Substitutions in a Nanobody Against a Transglycosylase SLT Domain-Containing Protein

The target is a transglycosylase SLT domain-containing protein: MITWKAFILALIMQESGGNDRAIGDNGASHGPLQIQEACLIDANQWRKANGLSQFKFPDDCYDRNKSEAILIAYLHRYATEERLGRVPTIEDYARIWNGGPNGYKKQATVKYWSKLEKRLRVK

The starting binder is a nanobody, numbered sequentially along its chain: QVQLVESGGGLVQAGGSLRLSCAASGFTSDPAVMYWYRQAPGKEREWVAAIYSRSGSTEYADSVKGRFTISRDNAKNTVYLQMNSLKPEDTAVYYCYVPSFGEYWGQGTQVTVSA

The predicted pose of the binder on its target:
Amino acid sequence: MITWKAFILALIMQESGGNDRAIGDNGASHGPLQIQEACLIDANQWRKANGLSQFKFPDDCYDRNKSEAILIAYLHRYATEERLGRVPTIEDYARIWNGGPNGYKKQATVKYWSKLEKRLRVK
Amino acid sequence: QVQLVESGGGLVQAGGSLRLSCAASGFTSDPAVMYWYRQAPGKEREWVAAIYSRSGSTEYADSVKGRFTISRDNAKNTVYLQMNSLKPEDTAVYYCYVPSFGEYWGQGTQVTVSA
Repeated sequence: MITWKAFILALIMQESGGNDRAIGDNGASHGPLQIQEACLIDANQWRKANGLSQFKFPDDCYDRNKSEAILIAYLHRYATEERLGRVPTIEDYARIWNGGPNGYKKQATVKYWSKLEKRLRVK
Repeated sequence: QVQLVESGGGLVQAGGSLRLSCAASGFTSDPAVMYWYRQAPGKEREWVAAIYSRSGSTEYADSVKGRFTISRDNAKNTVYLQMNSLKPEDTAVYYCYVPSFGEYWGQGTQVTVSA
């Protein structure tokens, strides 16, 4: 059984090694979840449609709690039963985070998920 | 097997208080986030508040900030919405919502605030 807490901590370790100040991809990726501007724009669109406040790039990407909220909003937008034709799994969440809206069916995200799955098994 | 059961709604005069509860059961893991939404007659459903399971952090719609407080009892898997300084505009059916691994909505609880 995988909890949300375990999942997001594994993502943080995989993306940044737990470094909330991480900057990657030649300055494009920020914070514990390595958020890029396009990802935040997508998350903000869902948040605006649902009456939630907007986050600012890149400063809010360094806040671990706000990064979690950005991840959740992104997944609400793209990891839906309507888009996938079935109830999304934790694997679908990880692959969409890694590879974008269609990441759940991209071969390139299989390795990312495999690494994340191993982290989730380690006690 | 997943159930969300809201309670605590009712009729209250403007300026009064109510506390809503949402008891969650049948989940195999803690939801990532729990939301309160509300829907007034003839209006679209709108978000009210959120509480995040990992951090315990909270967010509120502008229309309820300072008046409503969302909280969670992790041991009981129950989310609360403390509503103070109620206004007639707060009249709505209030729903709890959990979007983890599917979309789960409660049946709703009516809140009516009289002038």

All structures and binding changes here are computed predictions, not measurements.

1. Problem: Is binding to the target preserved in the V33P variant? Solution: No, predicted binding is greatly reduced. Binder V33, in CDR1, packs against I72 on a target helix, but the variant has no reliable pose. The site may need valine's particular shape.

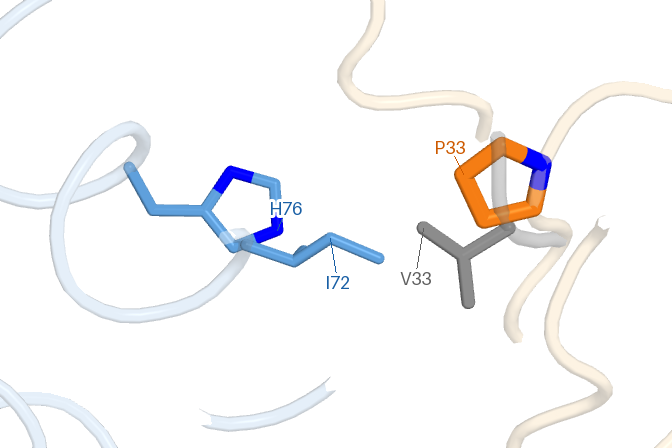
V33P overlaid on the earlier pose near target I72 and H76, with the old side chain gray, the new one orange and target residues blue. Throughout, dashed lines are the polar contacts of just the one model drawn; the text counts only contacts that most of the models share.

2. Problem: Does G102V leave the target bound more firmly than the working design does? Solution: No, far less firmly, as modelled. Binder G102, in CDR3, only grazes target V87, yet valine leaves the complex uncertain. Perhaps the loop needs glycine's flexibility or small size.

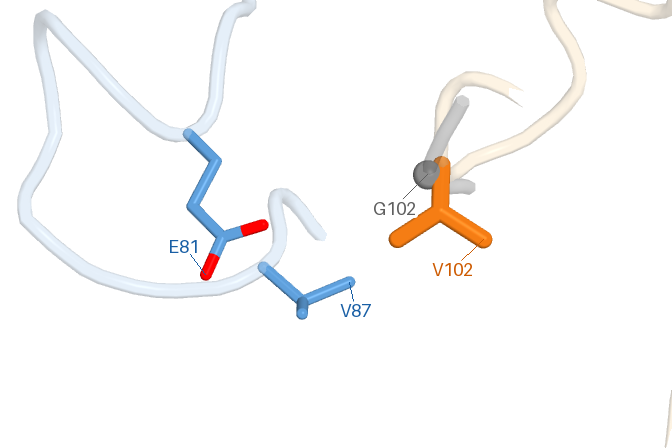
G102V near target E81 and V87.

3. Problem: The A32V variant is claimed to bind better than the working design. Agree or disagree? Solution: Disagree; it is predicted to bind far worse. Binder A32, in CDR1, rests against target W4. With valine no dependable pose emerges, suggesting little room for two more methyl groups.

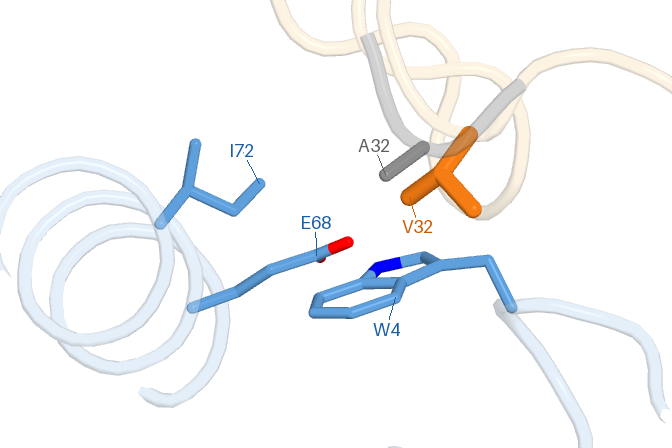
A32V overlaid on the earlier pose near target W4, E68 and I72.

4. Problem: Explain what S29D does to binding. Solution: It severely impairs predicted binding. Binder S29, in CDR1, lies against target M1, and the variant cannot be placed with confidence. A charged carboxylate may be poorly suited to this greasy neighbor.

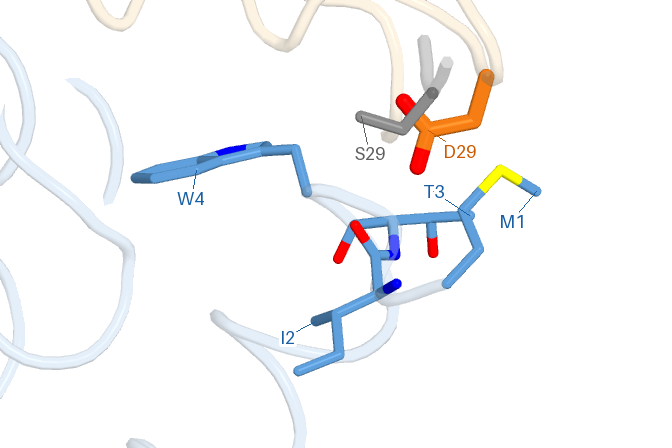
S29D overlaid on the earlier pose near target M1, I2, T3 and W4.

5. Problem: Is my colleague right that the V33I variant binds more poorly than the working design? Solution: Yes, much more poorly, by prediction. Isoleucine keeps valine's branching and adds just one carbon, yet packing against target I72 gives way to an uncertain pose. The fit appears tight.

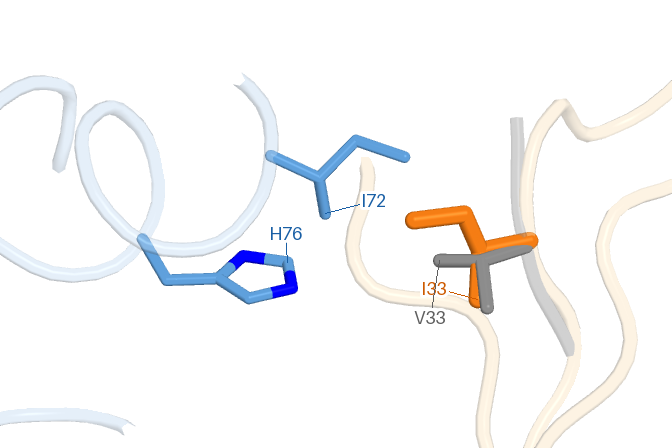
V33I overlaid on the earlier pose near target I72 and H76.

6. Problem: Predict the direction in which D30I shifts affinity. Solution: Downward; computed affinity drops. Both side chains at this CDR1 position merely brush target W4, and binder T28 gains packing against target M1. These contacts do not explain the decline.

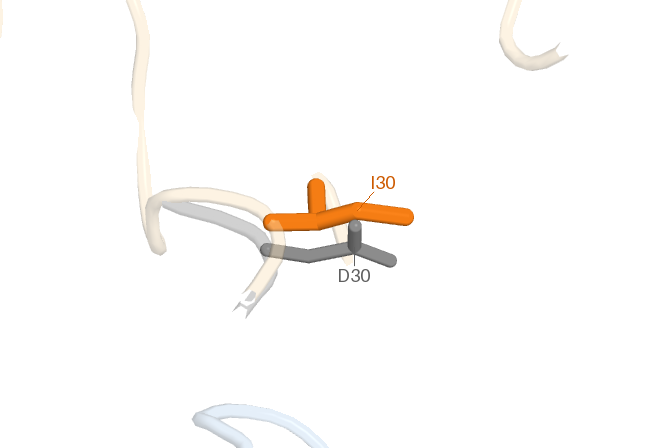
D30I, with no target residue close enough to draw.

7. Problem: Is binding preserved in the T28S variant? Solution: Yes, predicted binding is essentially preserved. In CDR1, serine packs against target M1, which threonine only skims, and binder S55 meets target N65. Threonine's methyl seems dispensable, but the new contacts bring no clear benefit, so T28 stays.

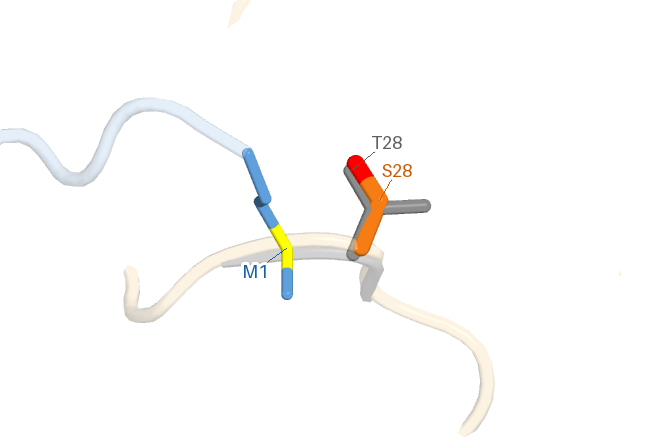
T28S beside target M1.

8. Problem: I'm curious whether V33L holds the target more firmly than the working design. Solution: No, its predicted hold is far weaker. Like proline and isoleucine, leucine yields no trustworthy pose. Hydrophobicity alone is apparently insufficient beside target I72, where valine's size and shape seem to matter.

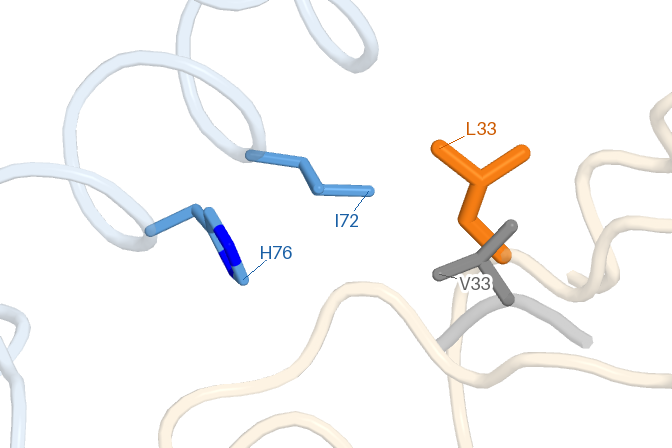
V33L near target I72 and H76.

9. Problem: The Y52I variant is said to be a better binder than the working design. Agree or disagree? Solution: Disagree; modelled binding is much worse. Binder Y52, in CDR2, covers target A69 and I72, while the variant has no convincing pose. A short, branched side chain probably cannot replace the broad ring.

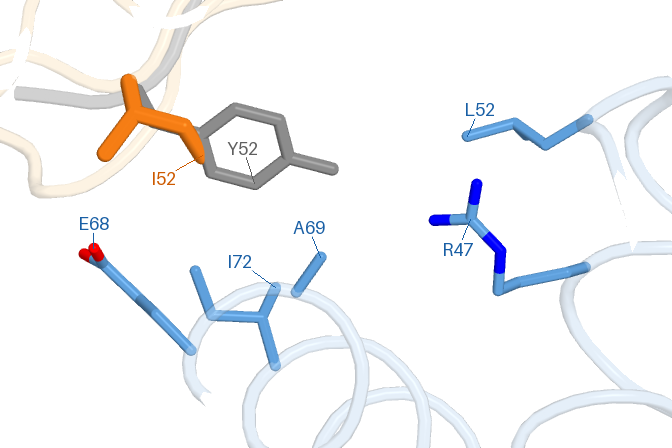
Y52I overlaid on the earlier pose near target R47, L52, E68, A69 and I72.

10. Problem: Explain what R54Y does to binding. Solution: It greatly enhances predicted binding. Binder R54, in CDR2, packs against target K5, I8, R64 and E68, hydrogen-bonds to N65 and forms a salt bridge with E68. Tyrosine gives up those two polar links but still packs against target K5, I8 and E68, reaches L9, hydrogen-bonds to R64 and makes a backbone hydrogen bond with E68. Binder A32 also gains target I72, while binder S55 gains packing with target N65 and a backbone hydrogen bond with E68. A neutral ring likely suits this hydrophobic patch, bordered by positive charges, better than arginine does. R54Y enters the working design.

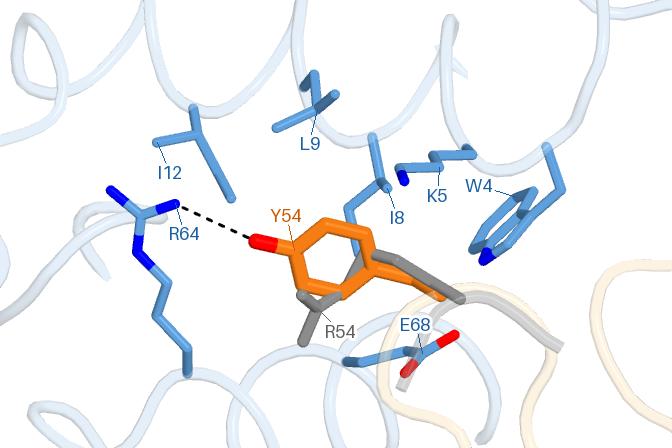
R54Y among target W4, K5, I8, L9, I12, R64 and E68.

11. Problem: My colleague thinks the S100T variant binds more poorly than the working design. Is that true? Solution: No, predicted binding is comparable. Either residue at this CDR3 position makes only glancing contact with target Y93, so the extra methyl seems to find little to do. S100 stays.

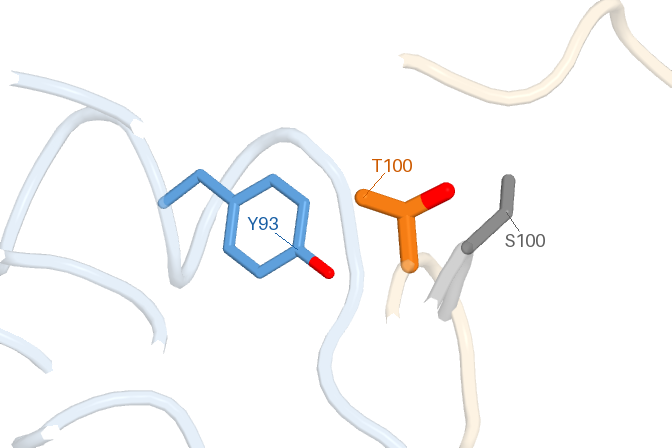
S100T near target Y93.

12. Problem: Which way does E59L shift affinity? Solution: Sharply downward, according to the prediction. Binder E59, in CDR2, forms a salt bridge with target R47. Leucine cannot pair with that charge and no reliable pose remains, suggesting that the bridge helps anchor the nanobody.

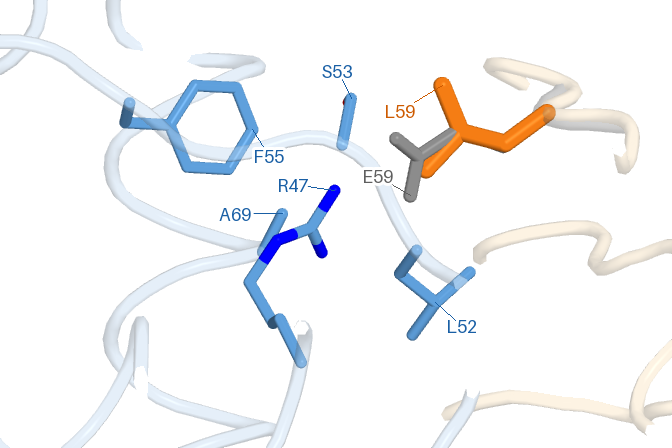
E59L near target R47, L52, S53, F55 and A69.

13. Problem: Is binding preserved in the P99T variant? Solution: Preserved and improved, as computed. Threonine, like proline, packs against target H76 from CDR3. The gains lie elsewhere: binder D30 meets target W4, binder Y97 meets target H76, and binder Y52 hydrogen-bonds to target R47. Removing proline's backbone constraint may let the nanobody settle more closely. P99T joins R54Y in the working design.

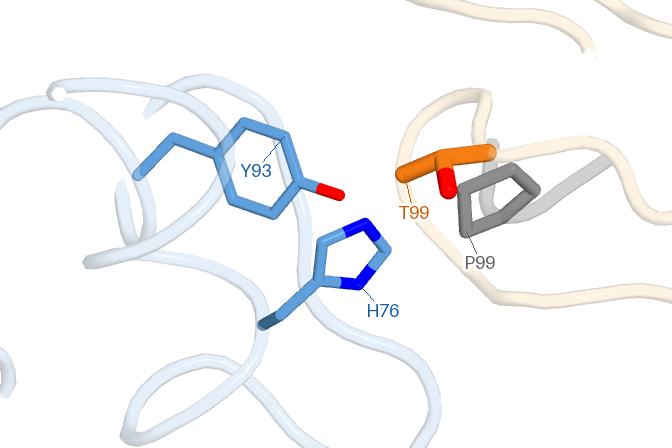
P99T near target H76 and Y93.

14. Problem: Does Y52I, made in the updated working design, leave the target bound more firmly? Solution: No, far less firmly in the model. Isoleucine keeps contact with target E68 and A69 but loses I72 and the hydrogen bond to R47. Binder S29 and S55 also lose hydrogen bonds, to the target's I2 backbone and E68 respectively, while binder E59 gains one to target S53. Both trials of this substitution suggest that the ring's reach to I72 matters.

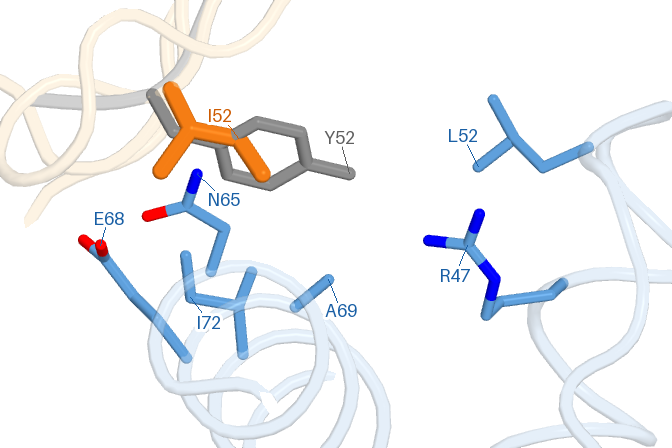
Y52I among target R47, L52, N65, E68, A69 and I72.

15. Problem: Someone claims the S57V variant binds better than the working design. Agree or disagree? Solution: Disagree; the two are predicted to be about equal. In CDR2, valine turns serine's faint contact with target N65 into packing. A hydrophobic group probably earns little against this polar residue, and S57 stays.

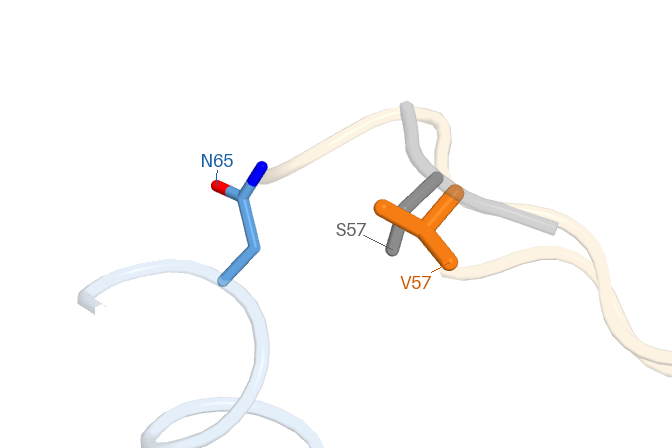
S57V beside target N65.

16. Problem: Explain what S57D does to binding. Solution: It leaves computed binding about unchanged. Aspartate both packs against target N65 and hydrogen-bonds to it, where serine hardly reaches. The bond may simply replace one with water. The position seems tolerant, and the working design keeps serine.

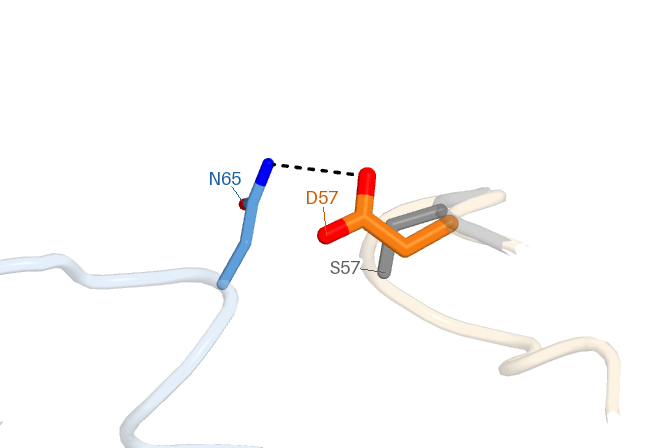
S57D beside target N65.

17. Problem: Is it true, as my colleague thinks, that the T99F variant binds more poorly than the working design? Solution: No, it is predicted to bind more strongly. Binder T99 packs only against target H76, whereas phenylalanine also reaches W4, L75 and Y93. Binder S100 gains a hydrogen bond to target W4, while binder Y52 loses its bond to target R47. The ring likely fills an aromatic, hydrophobic hollow that proline and threonine leave open. T99F is kept.

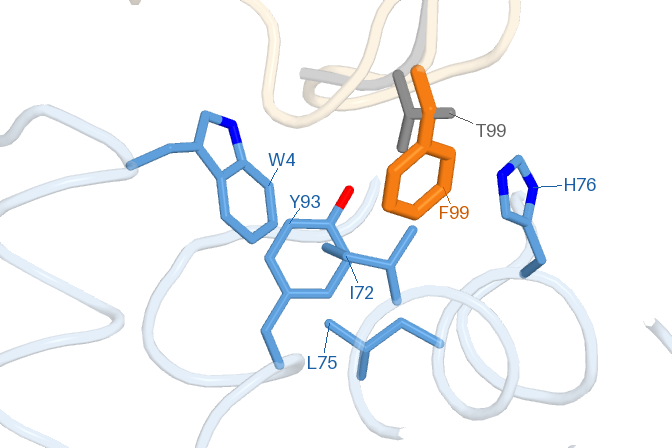
T99F among target W4, I72, L75, H76 and Y93.

The best design carries R54Y and P99F, the latter reached through threonine. Its interface is modelled with confidence, and it is predicted to bind far better than the start: QVQLVESGGGLVQAGGSLRLSCAASGFTSDPAVMYWYRQAPGKEREWVAAIYSYSGSTEYADSVKGRFTISRDNAKNTVYLQMNSLKPEDTAVYYCYVFSFGEYWGQGTQVTVSA

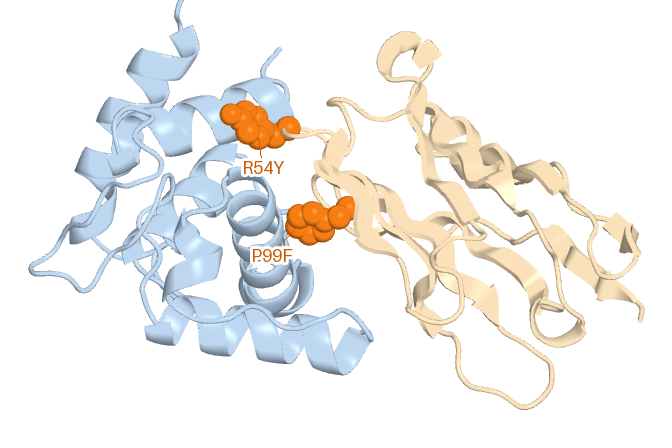
The final complex, with the target pale blue, the binder pale orange and side chains that differ from the start as orange spheres.

The predictions favor aromatic side chains on this target's hydrophobic patches: binder Y54 against target I8, L9 and I12, with a hydrogen bond to R64; binder F99 among target W4, L75, H76 and Y93; and binder Y52 over target A69 and I72. They also favor an acidic side chain at binder position 59, facing target R47, and the original small residues at binder S29, A32, V33 and G102.

Several other modelled contacts are not tested by substitution. Binder F101 packs against target W4, T89, I90 and Y93, and binder Y35 hydrogen-bonds to target H76. In the framework, binder Y37 hydrogen-bonds to target N50, and binder W47 covers target G51 and L52.

Binder positions 28, 57 and 100 tolerate the changes tried, without predicted gain. The predictions argue against added bulk at binder positions 32, 33 and 102, proline at 33, aspartate at 29, isoleucine at 30 or 52, and leucine at 59.